Designing an antibody Fv against a sigma-70 region 4 domain-containing protein

Our target is an RNA polymerase sigma-70 region 4 domain-containing protein from Candidatus Blackburnbacteria, possibly just one domain of it.

The target sequence: MNQVDLAALTIYHDLITTLRERGYTEAESAEIFANLTAQAEMEVVEELISKLTDEQLAKLRDLPENATGEEIASHMGIDGEEVDSVRAQKVTQLLSELAPVIDAGDDQTV

The starting Fv, numbered sequentially along each chain: VH: EVQLVESGGGLVKPGGSLKLSCAASGFTFSRYSMSWVRQTPEKRLEWVAMILYDGSEKYYPDSVKGRFTISRDNAKNTLYLQMSSLRSEDTAMYYCARVGTLYYLGYWGQGTLVTVSA VL: DIQMTQSPASQSASLGESVTITCLASQTVNSELAWYQQKPGKSPQLLIYAASTLADGVPSRFSGSGSGTKFSFKISSLQAEDFVSYYCQQLSSYPFTFGGGTKLEIK

Modelled complex:
Amino acid sequence: MNQVDLAALTIYHDLITTLRERGYTEAESAEIFANLTAQAEMEVVEELISKLTDEQLAKLRDLPENATGEEIASHMGIDGEEVDSVRAQKVTQLLSELAPVIDAGDDQTV
Amino acid sequence: EVQLVESGGGLVKPGGSLKLSCAASGFTFSRYSMSWVRQTPEKRLEWVAMILYDGSEKYYPDSVKGRFTISRDNAKNTLYLQMSSLRSEDTAMYYCARVGTLYYLGYWGQGTLVTVSA
Amino acid sequence: DIQMTQSPASQSASLGESVTITCLASQTVNSELAWYQQKPGKSPQLLIYAASTLADGVPSRFSGSGSGTKFSFKISSLQAEDFVSYYCQQLSSYPFTFGGGTKLEIK
Repeated sequence: MNQVDLAALTIYHDLITTLRERGYTEAESAEIFANLTAQAEMEVVEELISKLTDEQLAKLRDLPENATGEEIASHMGIDGEEVDSVRAQKVTQLLSELAPVIDAGDDQTV
Repeated sequence: EVQLVESGGGLVKPGGSLKLSCAASGFTFSRYSMSWVRQTPEKRLEWVAMILYDGSEKYYPDSVKGRFTISRDNAKNTLYLQMSSLRSEDTAMYYCARVGTLYYLGYWGQGTLVTVSA
Repeated sequence: DIQMTQSPASQSASLGESVTITCLASQTVNSELAWYQQKPGKSPQLLIYAASTLADGVPSRFSGSGSGTKFSFKISSLQAEDFVSYYCQQLSSYPFTFGGGTKLEIK
């Protein structure tokens, strides 16, 4: 909760800026952003769950099935900075797969 | 194909000024942020400046802030670096580079040499 | 500023061997790290970005790994053209600092 920039939020902001630079429409950018964030959050949740002890797994029964990574981390006492780091890594990896398409998608064909 | 060609390097005395240019072709220049990176005689690489695609934001390390100004002319597909108050430690090969997604530098020019010597 | 400590500064090896180069960041850069190759008299060329993703056209004998503060770059089955210089760069926060470089020399 400190004023340290959350790495994942910075990466998302940079993605939106880059998509605007490359000439993506707002609708196209929103779809790319929504798909990326949904995939990244699912991978964050999977990573956090994979580290749980049996005691911690039992505590997850108090959470809804669609709990966010933050909700899981808070429930488990996991450092918010660790969650931010994991999310930044997942977003960076997913973006690395998209980067050739984004950078190749400049308007050279017009 | 993407091409970047730097020019404007030369010999200048300490305290002097020099303006570098980078001519871009093979891509839509106005859709990419651009950067300058320098390489010292000791072969160290130093990031020097970045400018957003539309020129709206410019970024510098403390070592050059206030002395160097990055700029661009999107109508001429040209990137610039105005250097002033030059010091001997500014002696380097200066490269322009195209900034990709995640800020990696996928395309570099051949460089232009700046020598700052009494 | 994030300091990038690259080691070794120079490394000797023979054709067909493998080498590993390391970069240490003074604070986390998550996975926002690139590796560049520079041949004598040429500009740097991107090999790897996002710590482990090979740039287009880069041979599979090059690989990168790591996250956080420690990163490795490995060349398997060294070819004659690989005996040049290599640099890492963090891209997590301004200023985007480089490692000091590694010169790879043929034994």

All the structures and binding effects here are a model's predictions, presumably reasonable guesses, and none has been measured.

We begin with H:p.Arg31Trp, where H: marks the heavy chain, L: the light chain, and unprefixed residues are the target's. This CDR-H1 arginine lies against Arg22 and Asp106 and makes hydrogen bonds with Arg22. Carrying the swap, the binder is predicted to be severely impaired relative to the running best, for now the starting design. No reliable pose emerges, so we can only suspect that a bulky, uncharged ring suits this polar spot poorly.

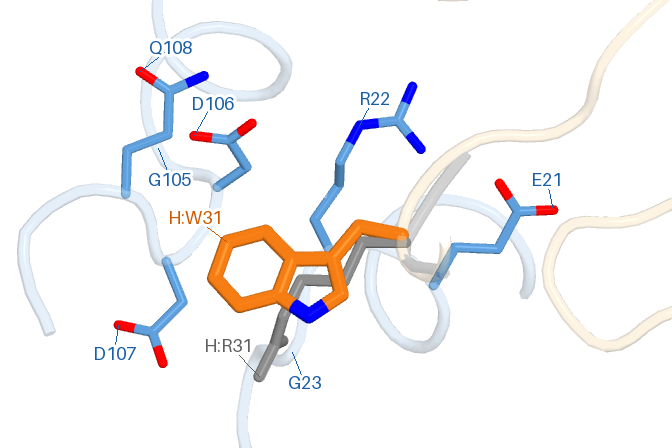
H:p.Arg31Trp laid onto the earlier design's pose near Arg22 and Asp106, with the old side chain gray, the new one orange and target residues blue. In every panel, a dashed line is a polar contact in that particular model; the description keeps to bonds found in a majority of the models.

Now take H:p.Arg31Lys + H:p.Tyr53Ile, which pairs that same arginine with a CDR-H2 tyrosine resting on Glu21. Relative to the running best, the pair makes the predicted interaction far weaker. Again the binder cannot be placed with confidence. Lysine keeps the charge, so charge at H:31 does not guarantee success, but either swap could be responsible.

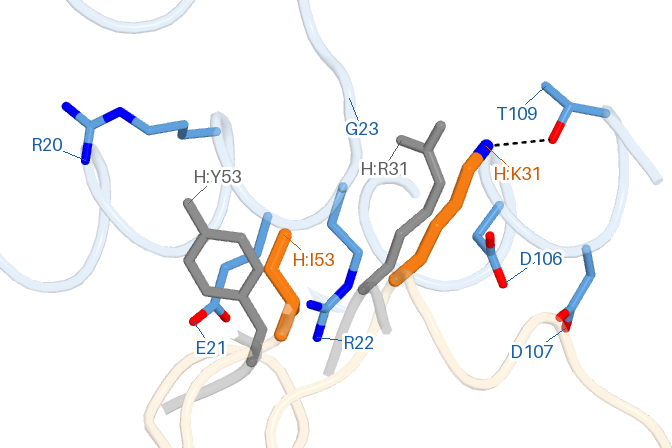
H:p.Arg31Lys + H:p.Tyr53Ile, with the target's Glu21, Arg22 and Asp106.

Next comes H:p.Tyr32Phe + L:p.Asn30Tyr. In CDR-H1, H:Tyr32 touches Arg22 and Asp106 and hydrogen-bonds to the Asp103 backbone; in CDR-L1, L:Asn30 touches Ala88. This variant is predicted to bind more avidly than the running best, and takes its place. H:Phe32 gives up the hydrogen bond and sits against Arg22 and Asp103, while L:Tyr30 spreads over Ala7, Ser85 and Ala88. L:Ala50 and L:Ser52 also gain hydrogen bonds to Gln93. A ring covering small helical residues is plausibly useful, though we cannot divide the credit between the swaps.

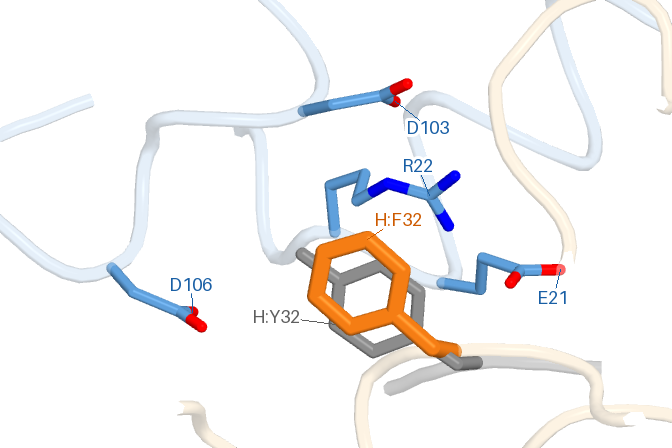
H:p.Tyr32Phe, with the target's Glu21, Arg22, Asp103 and Asp106.

In CDR-H3, H:p.Tyr103Lys replaces a tyrosine that leans on Asp14 and hydrogen-bonds to it. Checked in silico, it looks like an upgrade, and we carry it forward. The lysine forms a salt bridge with Asp14. A positive amine is probably a better partner for that carboxylate than a neutral hydroxyl.

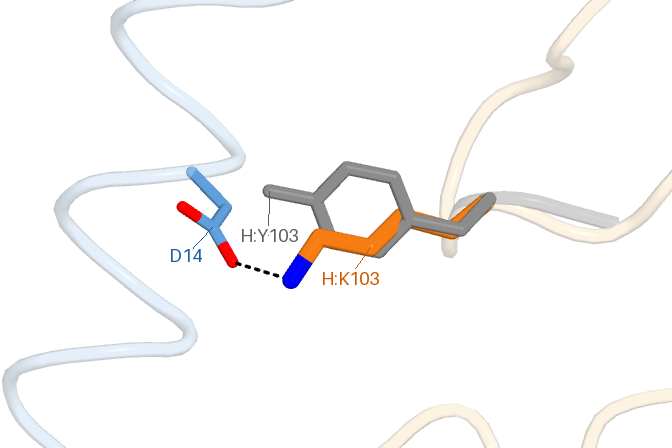
H:p.Tyr103Lys, with the target's Asp14.

With H:p.Tyr53Asn we return to the ring resting on Glu21. Carrying this swap, the binder is improved in predicted binding and becomes the running best. The asparagine keeps contact with Glu21 and adds a hydrogen bond through its own backbone. H:Val99 gains a backbone hydrogen bond to Arg22, while H:Arg31 loses a contact with Glu21. Perhaps the smaller, polar residue lets the loops settle more closely on this helix.

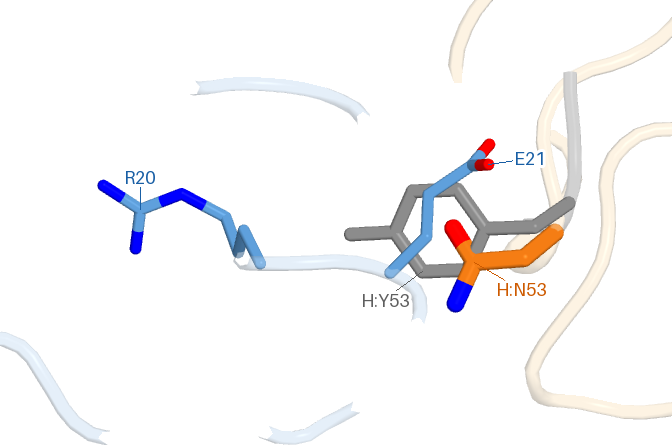
H:p.Tyr53Asn, with the target's Arg20 and Glu21.

Over in CDR-L1, L:p.Ser31Ile changes a serine that touches Thr92. The swap makes the modelled interaction weaker than that of the running best, which stays. Isoleucine reaches Gln89, Thr92 and Gln93, and H:Thr101 picks up Thr18, but the bond from H:Val99 to Arg22 disappears. So more contact need not help: a greasy branch among polar residues may nudge the whole Fv.

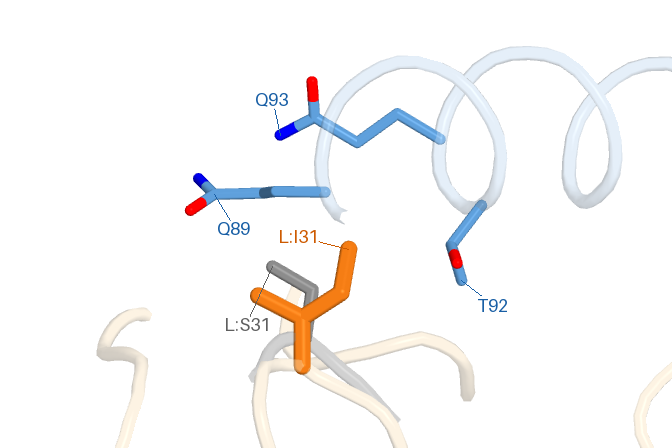
L:p.Ser31Ile, with the target's Gln89, Thr92 and Gln93.

L:p.Ser31Trp puts a large ring in place of the same serine beside Thr92. This variant is expected to bind less avidly than the running best and is set aside. Tryptophan covers Ala88, Gln89 and Thr92, apparently displacing L:Tyr30 from Ser85 and Ala88. The H:Val99 bond goes again, and L:Glu32 comes close to the like-charged Asp14. New contacts from H:Thr28 to Asp106 and H:Thr101 to Thr18 seem insufficient compensation.

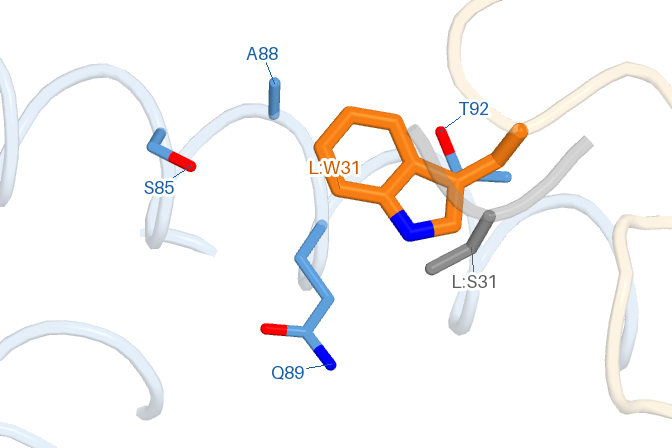
L:p.Ser31Trp, with the target's Ser85, Ala88, Gln89 and Thr92.

Consider H:p.Thr101Ala in CDR-H3. The threonine touches Ala99 and hydrogen-bonds to Asp103 through both backbone and side chain. In silico this looks like a downgrade, so threonine stays. Alanine keeps the Ala99 contact and the backbone bond, losing only the side-chain bond, which suggests that the hydroxyl itself matters.

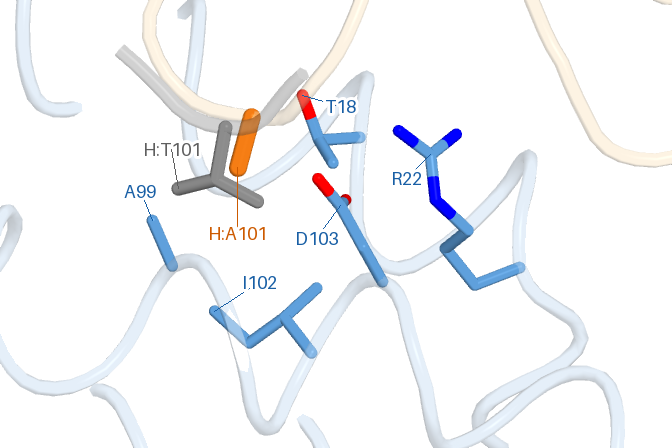
H:p.Thr101Ala, with the target's Thr18, Arg22, Ala99, Ile102 and Asp103.

H:p.Phe32Leu exchanges the ring lying against Arg22 and Asp103 for an aliphatic side chain. With it, the binder's predicted binding falls far below the running best. Leucine holds Arg22 but no longer reaches Asp103. Although H:Thr101 gains Thr18, the backbone bonds from H:Ser33 to Glu21 and H:Val99 to Arg22 both vanish. The flat ring probably braces this part of the site in a way leucine cannot.

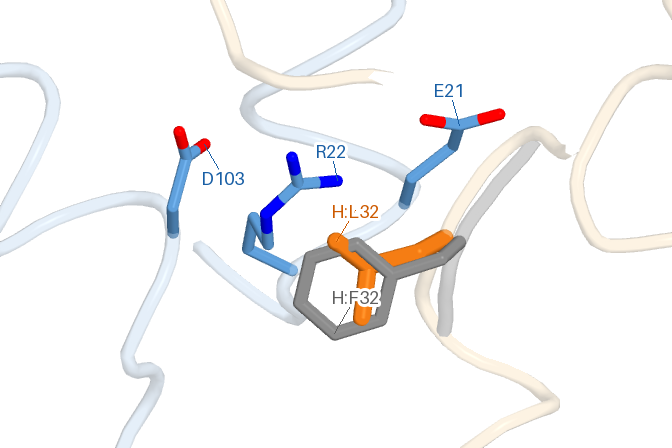
H:p.Phe32Leu, with the target's Glu21, Arg22 and Asp103.

H:p.Gly100Ala adds a methyl to a CDR-H3 glycine that only grazes Arg22 and Asp103. The computed interaction is neither clearly stronger nor weaker, and we keep the running best. Alanine remains just as peripheral. H:Thr101 gains Thr18, while the H:Ser33 backbone bond to Glu21 and the H:Tyr104 bond to Asp103 drop out. The contacts do not explain why those losses cost so little.

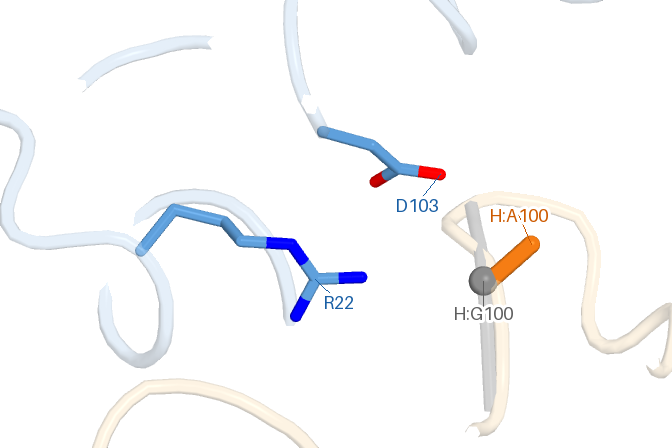
H:p.Gly100Ala, with the target's Arg22 and Asp103.

In CDR-H2, H:p.Leu52Ala trims a leucine that brushes Thr17 and Glu21. This variant is predicted to bind about as well as the running best and is not adopted. Alanine still skims Glu21, and H:Thr101 again meets Thr18. Presumably the leucine contributes little at this edge.

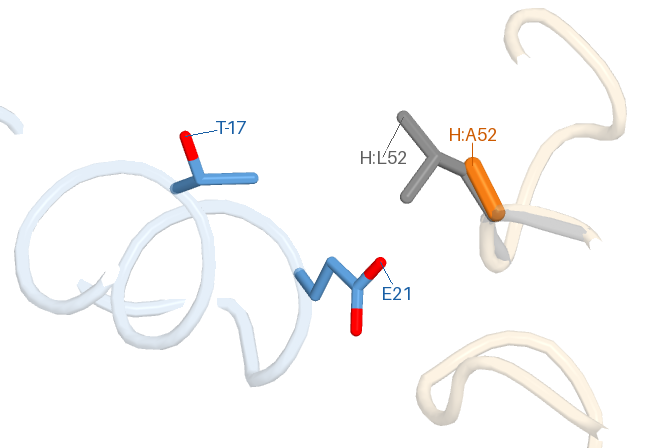
H:p.Leu52Ala, with the target's Thr17 and Glu21.

H:p.Asn53Tyr + H:p.Gly100Glu restores the tyrosine where asparagine bonds to Glu21, and puts an acid at the glycine near Arg22 and Asp103. Checked in silico, it looks like a large downgrade, and we leave it behind. Tyrosine touches Glu21 without the backbone bond, H:Glu100 presses against the like-charged Asp103, and H:Thr101 gains Thr18. The missing bond and the repulsion are both plausible costs, which this pair cannot separate.

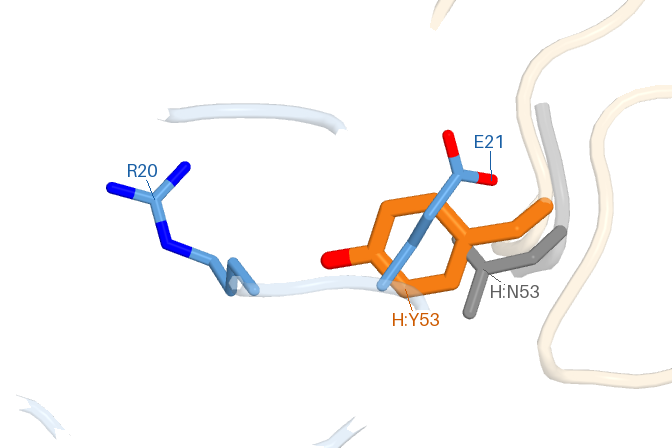
H:p.Asn53Tyr, with the target's Arg20 and Glu21.

In CDR-L2, L:p.Thr53Leu replaces a threonine that both touches Ser96 and hydrogen-bonds to it. The swap makes the predicted interaction much weaker, so the running best stands. Leucine keeps the contact but cannot make the bond, and H:Val99 loses its bond to Arg22 as well. This small polar pairing may help position the entire binder.

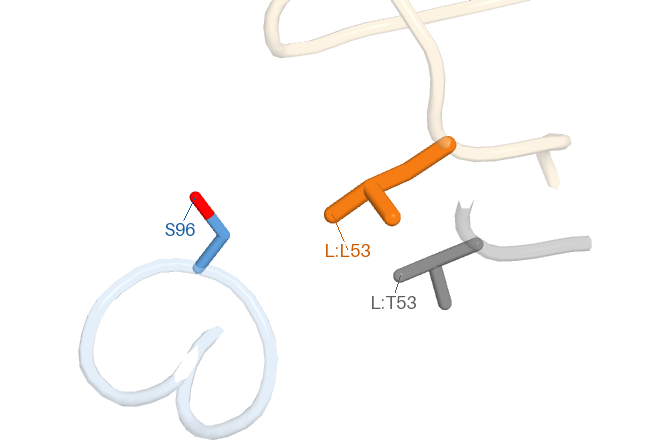
L:p.Thr53Leu, with the target's Ser96.

H:p.Asn53Tyr + L:p.Ser31Ile changes the asparagine on Glu21 together with the serine on Thr92. The variant is expected to bind far less avidly than the running best and is dropped. Isoleucine spans Gln89, Thr92 and Gln93, and H:Thr101 meets Thr18, but the backbone bonds from H:53 to Glu21 and H:Val99 to Arg22 are gone. The setback exceeds that of isoleucine alone, consistent with asparagine being preferred at H:53.

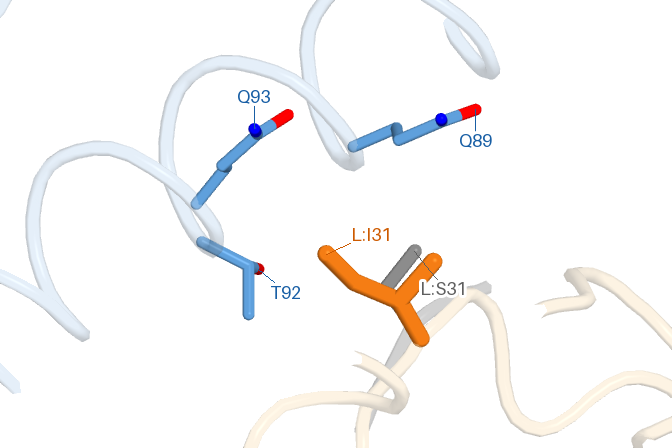
L:p.Ser31Ile in the variant with H:p.Asn53Tyr, with the target's Gln89, Thr92 and Gln93.

H:p.Gly100Glu + L:p.Ser31Ile combines swaps at the glycine grazing Arg22 and Asp103 and the serine touching Thr92. In silico it looks like a wash, and the running best stays. Isoleucine makes its familiar contacts, H:Glu100 lies near Asp103, H:Thr101 gains Thr18, and H:Tyr104 loses its bond to Asp103. The H:Val99 bond survives this time, which may help, but the contacts do not fully explain why the pair fares better than isoleucine alone. Evidently the effects of swaps need not simply add.

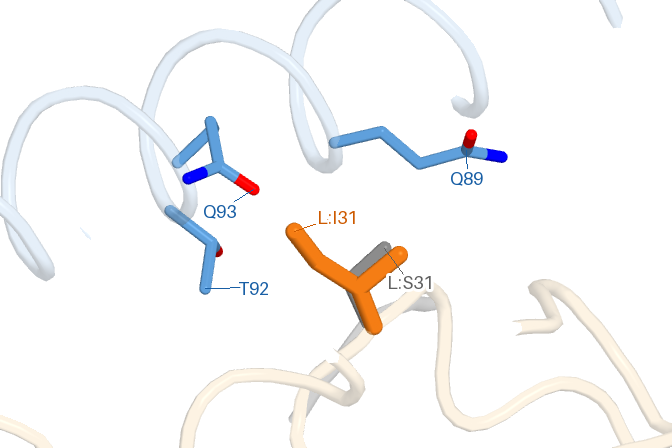
L:p.Ser31Ile in the variant with H:p.Gly100Glu, with the target's Gln89, Thr92 and Gln93.

The best design overall therefore carries H:p.Tyr32Phe + H:p.Tyr53Asn + H:p.Tyr103Lys + L:p.Asn30Tyr. It is predicted to bind far better than the starting Fv, with moderate confidence in the modelled interface.

Its sequence: VH: EVQLVESGGGLVKPGGSLKLSCAASGFTFSRFSMSWVRQTPEKRLEWVAMILNDGSEKYYPDSVKGRFTISRDNAKNTLYLQMSSLRSEDTAMYYCARVGTLKYLGYWGQGTLVTVSA VL: DIQMTQSPASQSASLGESVTITCLASQTVYSELAWYQQKPGKSPQLLIYAASTLADGVPSRFSGSGSGTKFSFKISSLQAEDFVSYYCQQLSSYPFTFGGGTKLEIK

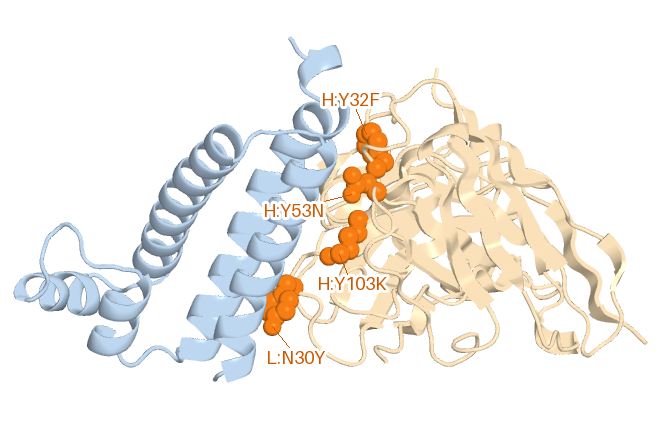
The whole final complex, with the target pale blue, the binder pale orange and the side chains that differ from the start as orange spheres.

So what does this target want? On the heavy chain, the predictions favor a positive charge at H:103 facing Asp14, a small polar asparagine at H:53 beside Glu21, and an aromatic ring at H:32 against Arg22 and Asp103. They favor keeping the H:Thr101 hydroxyl on Asp103 and, more tentatively, arginine at H:31. Backbone bonds to Glu21 and Arg22 accompany the best design, and every variant that loses the one from H:Val99 fares worse. H:Leu102 supplies hydrophobic contact with Thr92, Leu95 and Ser96, though it is untested.

On the light chain, the predictions favor threonine at L:53 to bond with Ser96, and a small serine at L:31 beside Thr92. Tyrosine at L:30 covers Ala7, Ser85 and Ala88, although its benefit is never isolated.

Alanine at H:52 or H:100 makes little predicted difference, and glutamate at H:100 shows no advantage. What the predictions discourage is adding bulk at L:31, returning to tyrosine at H:53, replacing the H:32 ring with leucine, and trading a hydrogen-bonding hydroxyl at H:101 or L:53 for hydrocarbon.